The binder covers a patch of human COQ4, a mitochondrial protein of ubiquinone biosynthesis, where helices and their neighbouring loops present a mix of charged and nonpolar side chains. It is a nanobody of 121 residues, numbered sequentially along the chain rather than by an antibody scheme. All structures here are computed, so every effect on binding is a prediction and not a measurement.

Target sequence: SDGAGPLYSHHLPTSPLQKGLLAAGSAAMALYNPYRHDMVAVLGETTGHRTLKVLRDQMRRDPEGAQILQERPRISTSTLDLGKLQSLPEGSLGREYLRFLDVNRVSPDTRAPTRFVDDEELAYVIQRYREVHDMLHTLLGMPTNILGEIVVKWFEAVQTGLPMCILGAFFGPIRLGAQSLQVLVSELIPWAVQNGRRAPCVLNLYYERRWEQSLRALREELGITAPPMHVQGLA

Starting binder: EVQLVESGGGLVQAGGSLRLSCAASGFTFSAYDMDWYRQAPGKQRVVVASIYTGGSTKYSNSVKGRFTISRDNAKNTVYLQMNSLKPEDTAVYYCAATLESYYSGWGEDYWGQGTQVTVSS

Predicted complex (target, then binder):
């Protein structure tokens, strides 16, 4: 052997048949329990190859996106200075990201490592998408409850075209009660779709260089409008 | 108690200039984005200029190049320098402050009482 190691840390090579089985199984498990973030990750990794190539290619054409692909920034507890973010003014992106984490009781490091993507650069792209997902919650003003996740999935489906986002957007609502479903269909989906179409590709934004930016200014830059209602109390 | 108090309005000839001031108290001024709005008779209130906590600014197309918004965090004051005034700039001008959080504050948190600007032809 010429000493070739894995394509990246934690990579598990799989055949197309194995990917098909993992995709079907992970989709079923994620539909059964949408809080199975490990199953959502497996689904995204086994079904996303073509779409990840499209996303990577468009990132390369955007100056900020290309810089992200080259520098490979990460949003995790090991790369974030939480003390510095806490010292930022209220209303800044960094401070409101911390508020999102606190209100929803989540951490940047709760995600499983990428395993089933057979290209090192595309593995970074899906990892970056996962880290940016929390920024999208912050930008859209959405909690991590079932309704909030579905709304973010609709925005992400429009933005990225990732199969896991499309499936989550389409099938996630089957767990909602009648009130939440009515609000989702009549108010929140149109809002999420409109914002997803209007906003530039959110993977091209270098959030780590914008912590001090006013959240309001960033939302206006992206064309993101207020949601039609406060989602926190509905789920 | 939060207060936003506008001043500097008045009657001015077309082509003239005015400088509006908005003095703020009762909140941490440096953390808030500040806006100037105007409301012409019989019309809805519209934004004309914004200044964000980081110092960046935004203007409506109708005033771009003629109006300049600025802030002095030491004096808790936001200003609107209005040059080359036109009769269509006649309106009540309002100061507003916003602290937008991830899930709330999408509208302006505080408003001033307004100051009248009248531009005669």
């Amino acid at each position: 052997s010429d000493g070739a190691g894995p394509l990246y840390s934690h990579h598990l090579p799989t055949s197309p048949l194995q990917k098909g089985l993992l995709a079907a199984g992970s989709a079923a498990m994620a539909l059964y329990n949408p809080y199975r973030h490990d199953m959502v990750a497996v689904l995204g990794e086994t079904t996303g190859h073509r779409t990840l190539k499209v996303l990577r290619d468009q990132m390369r054409r955007d100056p900020e996106g290309a810089q992200i692909l080259q520098e490979r920034p990460r949003i995790s507890t090991s790369t974030l200075d939480l003390g510095k973010l806490q010292s930022l003014p209220e209303g800044s992106l960094g401070r409101e990201y911390l508020r999102f984490l606190d209100v929803n009781r989540v951490s940047p490091d709760t995600r499983a490592p990428t395993r089933f993507v057979d290209d090192e650069e595309l593995a970074y792209v899906i990892q970056r998408y996962r880290e940016v997902h929390d920024m999208l919650h912050t930008l859209l003003g959405m909690p991590t409850n079932i309704l909030g996740e579905i709304v973010v999935k609709w925005f992400e489906a429009v933005q990225t075209g990732l199969p896991m986002c499309i499936l989550g957007a389409f099938f996630g609502p089957i767990r909602l009660g009648a009130q939440s479903l009515q609000v989702l269909v009549s108010e929140l989906i149109p809002w999420a779709v409109q914002n997803g179409r209007r906003a530039p590709c959110v993977l091209n934004l270098y959030y780590e260089r914008r912590w001090e930016q006013s959240l309001r200014a960033l939302r206006e830059e992206l064309g993101i409008t207020a949601p039609p209602m406060h989602v926190q109390g509905l789920a | 108690e939060v207060q936003l108090v506008e001043s500097g309005g008045g009657l001015v000839q077309a082509g003239g200039s005015l400088r509006l001031s908005c003095a703020a108290s009762g909140f941490t001024f440096s953390a808030y984005d500040m806006d100037w709005y105007r409301q012409a008779p019989g019309k809805q209130r519209v934004v004309v200029a914004s200044i964000y906590t980081g110092g960046s600014t935004k203007y409506s197309n109708s005033v771009k190049g003629r109006f300049t918004i600025s802030r002095d965090n030491a004096k808790n004051t936001v200003y609107l320098q209005m040059n080359s005034l036109k009769p269509e700039d006649t309106a009540v001008y309002y100061c507003a402050a916003t602290l937008e959080s991830y899930y709330s504050g999408w509208g302006e948190d505080y408003w001033g009482q307004g100051t009248q600007v009248t531009v005669s032809s």

Each variant is made from the template, the best design so far, and compared with it.

A31H + W106H is predicted to be neutral, and the starting binder remains the template. In CDR1, Ala31 only grazes target Glu90, while His31 rests against target Pro89. In CDR3, Trp106 lies across target Arg219 and the loop from Ile224 to Pro227; the smaller histidine reaches only target Arg216 and Arg219. Gains elsewhere, including a backbone hydrogen bond from binder Ser104 to target Arg219, may offset the lost loop contacts.

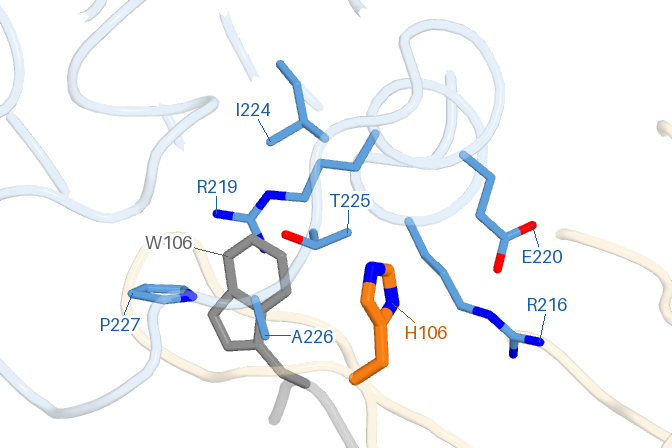
W106H beside target Arg216, Arg219 and Ile224 to Pro227, with the old side chain gray, the new one orange and target residues blue. Dashes in these pictures mark polar contacts in a single prediction; the text counts only contacts that most of the models share.

A31H + K58R is predicted to be deleterious and is dropped. Lys58 in CDR2 forms a salt bridge with target Glu220. The variant docks differently, with Arg58 pairing with target Asp102 and His31 finding no steady partner. Since His31 is tolerated in the previous variant, Arg58 is the likelier cause, though it is not tested alone.

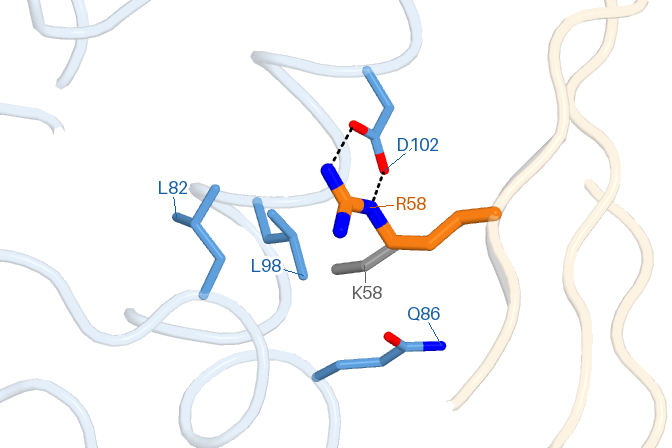
K58R near target Gln86, Leu98 and Asp102, with the old binder laid onto the new pose.

For S101K + Y103Q, the prediction is strongly harmful. In the template's CDR3, the Ser101 backbone hydrogen-bonds to target Arg219, and Tyr103 leans on target Arg99 and His230. The variant cannot be placed reliably on the target. A lysine near target arginines, the loss of an aromatic ring, or both could be responsible, and neither replacement is kept.

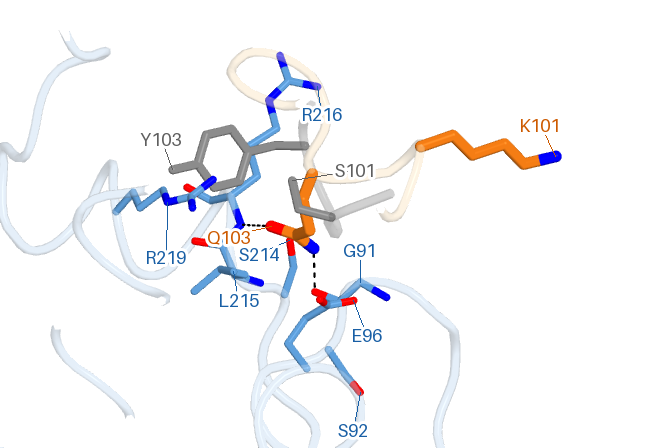
S101K + Y103Q near target Glu96, Arg216 and Arg219, with the old binder overlaid on the new pose.

A31S + L99R is predicted to be beneficial and becomes the template. Leu99 in CDR3 sits against target Glu90, a nonpolar side chain next to an acid. Arginine keeps that contact and adds a salt bridge, while Ser31 merely brushes target Pro89 and Glu90. Binder Tyr102 also trades a contact with target Arg99 for one with Met142. The new charge pair is a plausible source of the gain, but the two replacements are not separated.

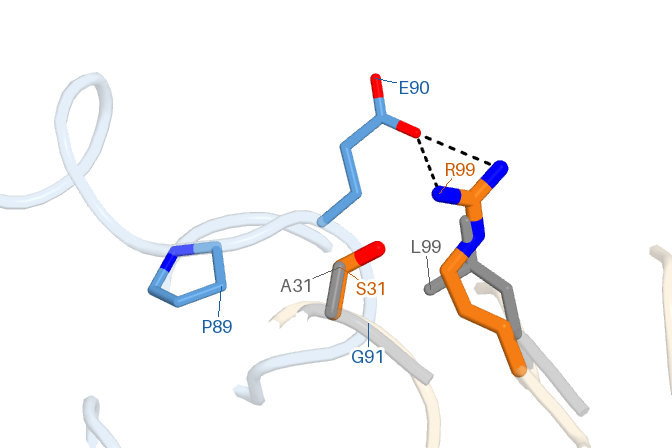
A31S + L99R beside target Pro89, Glu90 and Gly91.

D33I is predicted to be severely deleterious. Asp33 in CDR1 hydrogen-bonds to target Ser214 and lies against target Arg216. Isoleucine offers neither a hydrogen-bond acceptor nor a complementary charge, which may be why no dependable binding mode emerges. Asp33 stays.

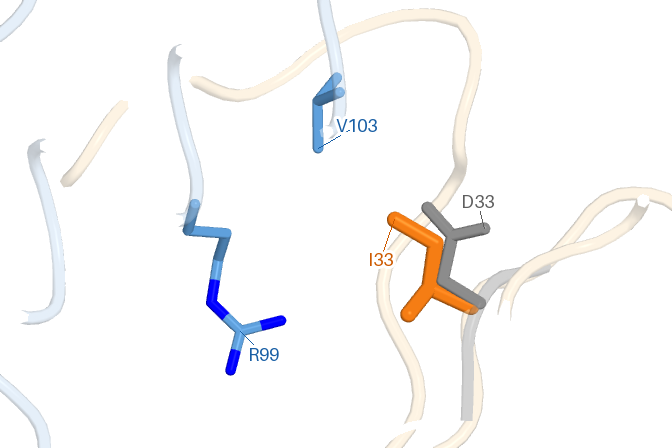
D33I with target Arg99 and Val103, the old binder superimposed on the new pose.

K58Y is also predicted to be very harmful, leaving the template unchanged. Tyrosine cannot reproduce the salt bridge from Lys58 to target Glu220, and the binder's placement becomes uncertain. Together with the arginine variant, this suggests that both the charge and the shape of lysine matter here.

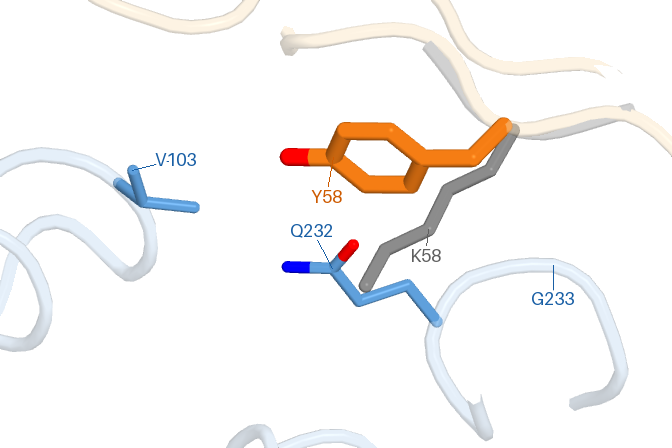
K58Y with target Val103, Gln232 and Gly233, the old binder laid onto the new pose.

With D33L + Y52M, the predicted effect is strongly deleterious, and the pair is discarded. Tyr52 in CDR2 normally lies along target Arg216 and Ala217 and hydrogen-bonds to Glu220. Methionine lacks its ring and hydroxyl, while leucine removes the polar link from position 33 to target Ser214. No convincing complex results. Losing Asp33 is already damaging in D33I, so the cost of Met52 itself is unknown.

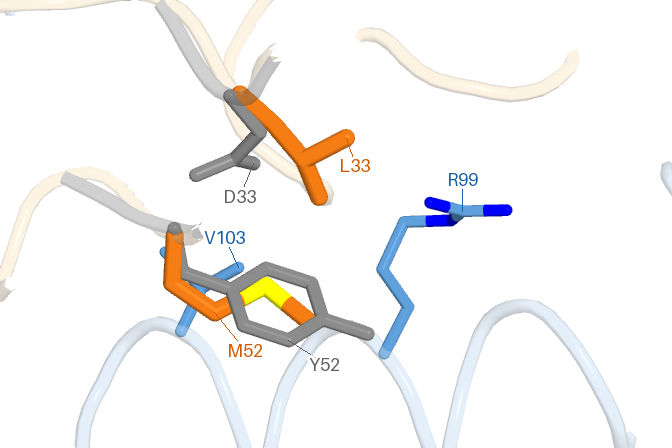
D33L + Y52M with target Arg99 and Val103, the old binder overlaid on the new pose.

E100I + Y102H is predicted to be highly harmful and is not carried forward. In CDR3, Glu100 forms a salt bridge with target Arg219. Tyr102 nestles among target Phe100, Val103, His137, Thr138, Gly141 and Met142, hydrogen-bonding to Asn104 and the Met142 backbone. The variant has no well-defined position on the target. Isoleucine removes the charge pair and histidine probably underfills the tyrosine's site, so either could account for this.

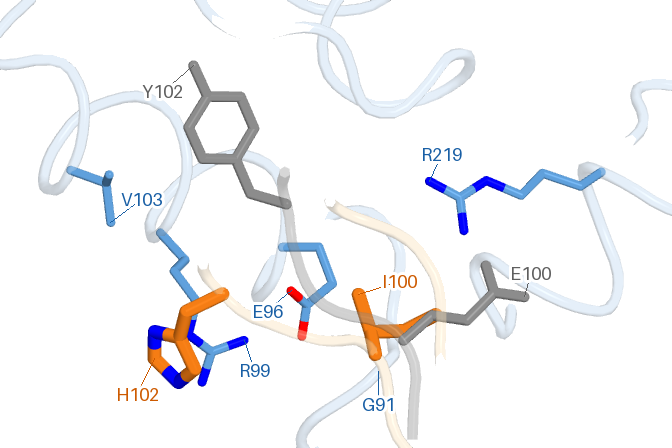
E100I + Y102H near target Glu96, Arg99, Val103 and Arg219, with the old binder superimposed on the new pose.

E100D + S101T is predicted to be helpful, and both replacements enter the template. The shorter Asp100 retains the salt bridge to target Arg219 and touches Leu215 as well as Arg216. Thr101 keeps the backbone hydrogen bond to target Arg219 and, with one more methyl group than serine, also meets target Glu96. Binder Arg99 now touches target Gly91, Ser104 gains a backbone hydrogen bond to target Arg219, and Trp106 bonds to the backbone of target Ile224. The pair appears to seat CDR3 more closely, though neither replacement can be credited alone.

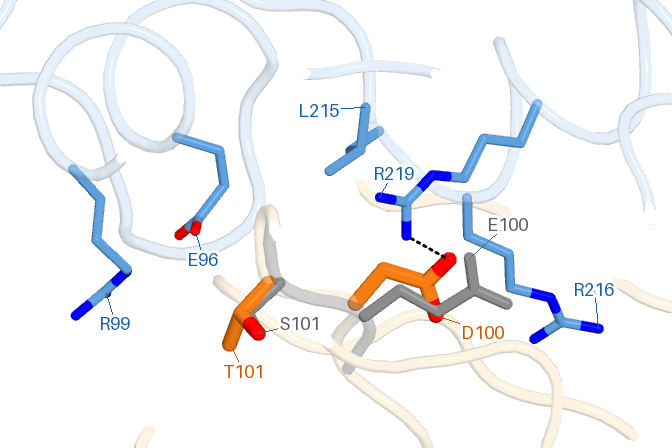
E100D + S101T beside target Glu96, Leu215, Arg216 and Arg219.

The prediction for D33Y is sharply deleterious, so aspartate is retained. Tyrosine can form hydrogen bonds, but it is bulky and uncharged, and the variant finds no reliable fit. As with isoleucine and leucine, the inference is that the site beside target Ser214 and Arg216 prefers a small acid.

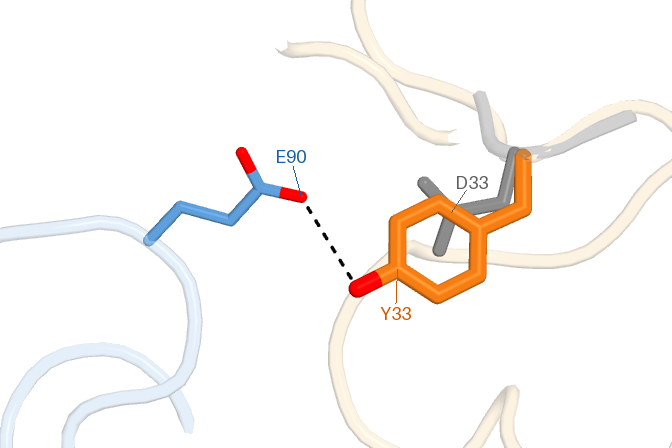
D33Y with target Glu90, the old binder laid onto the new pose.

T98W is predicted to be very harmful and is set aside. Both threonine and tryptophan at this CDR3 position touch target Arg216. With tryptophan, however, binder Tyr52 loses contact with that arginine, and the hydrogen bonds from Ser104 to target Arg219 and from Trp106 to target Ile224 disappear. The large ring probably displaces its neighbours, at a cost that new contacts with target Val103 and Ile224 do not repay.

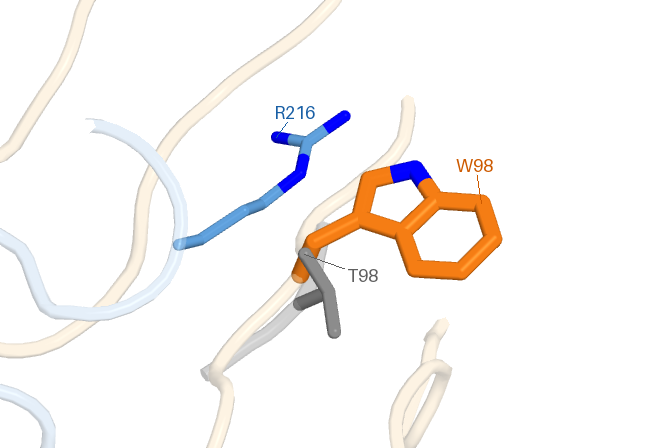
T98W beside target Arg216.

T98S is predicted to be beneficial and joins the template. Where threonine simply rests against target Arg216, serine hydrogen-bonds to it. Removing the methyl group may free the hydroxyl to turn toward the arginine.

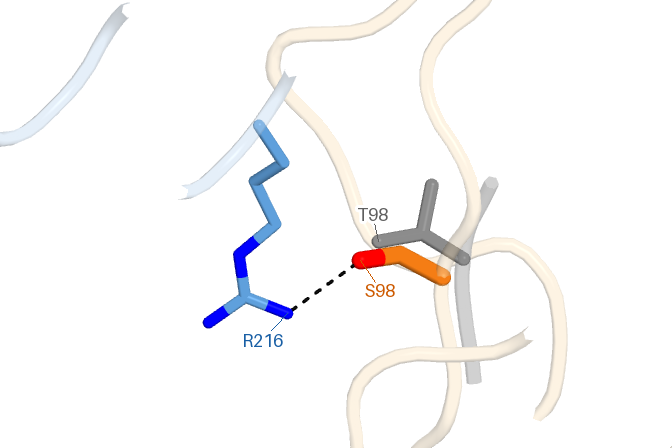
T98S beside target Arg216.

For Y102K, a severely deleterious effect is predicted, and Tyr102 stays. The tyrosine fills the site lined by target Phe100, Val103 and Met142 and hydrogen-bonds to target Asn104. With lysine, the modelled complex is unreliable. A flexible, charged chain is presumably a poor substitute for a ring in these partly nonpolar surroundings.

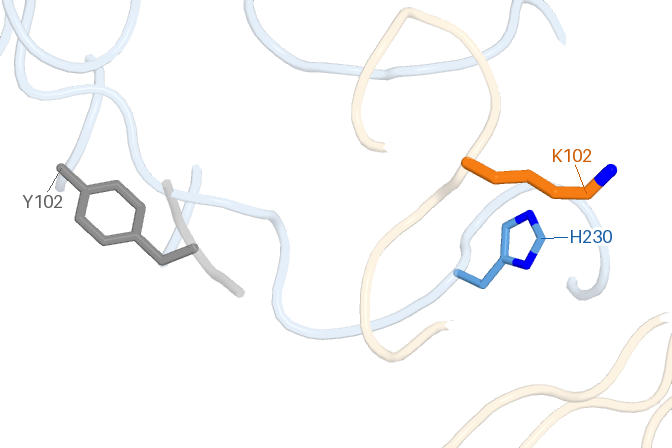
Y102K with target His230, the old binder overlaid on the new pose.

T101K is predicted to be strongly harmful and is not adopted. Thr101 contacts target Glu96 and bonds through its backbone to target Arg219. Although lysine might seem suited to the glutamate, no trustworthy docking results, as in the earlier variant containing Lys101. Its length, or its charge near target arginines, may disturb the loop.

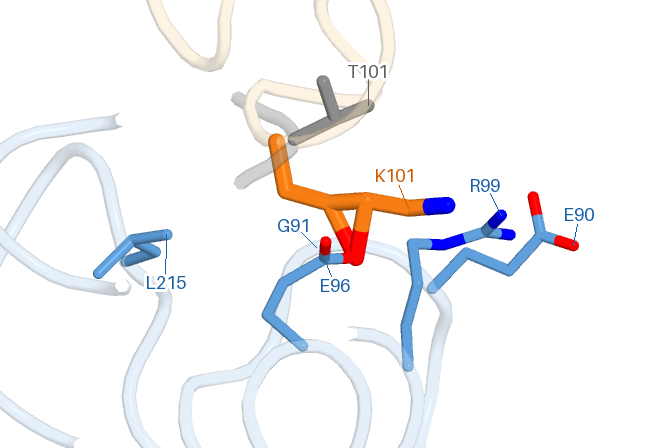
T101K near target Glu90, Glu96, Arg99 and Leu215.

The best design overall carries A31S + T98S + L99R + E100D + S101T. Its interface is modelled with confidence, and it is predicted to be far better than the starting binder.

Final binder: EVQLVESGGGLVQAGGSLRLSCAASGFTFSSYDMDWYRQAPGKQRVVVASIYTGGSTKYSNSVKGRFTISRDNAKNTVYLQMNSLKPEDTAVYYCAASRDTYYSGWGEDYWGQGTQVTVSS

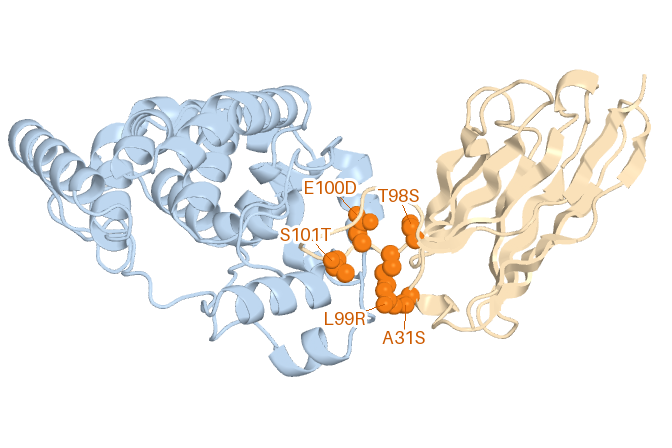
The whole final complex, with the target pale blue, the binder pale orange and the side chains that differ from the start as orange spheres.

The predictions favor a binder that complements target Arg216 and Arg219 with acids and small polar residues. Binder Asp33, Asp35 and Ser98 gather around the first, while Asp100 and the CDR3 backbone hold the second. Positive charge is favored opposite two target acids, with binder Lys58 facing Glu220 and binder Arg99 facing Glu90.

Aromatic residues supply the broad contacts. Binder Tyr102 has the clearest support, in the site around target Phe100 and Met142. Tyr52 lies by target Glu220 and Trp106 covers the target loop from Ile224 to Pro227, although histidine at 106 appears harmless in one paired variant. Position 101 suits a small side chain such as threonine, and position 31 makes little contact. The replacements to avoid, as predicted, are nonpolar or aromatic residues at binder position 33, bulk at 98, lysine at 101 or 102, and tyrosine or probably arginine at 58.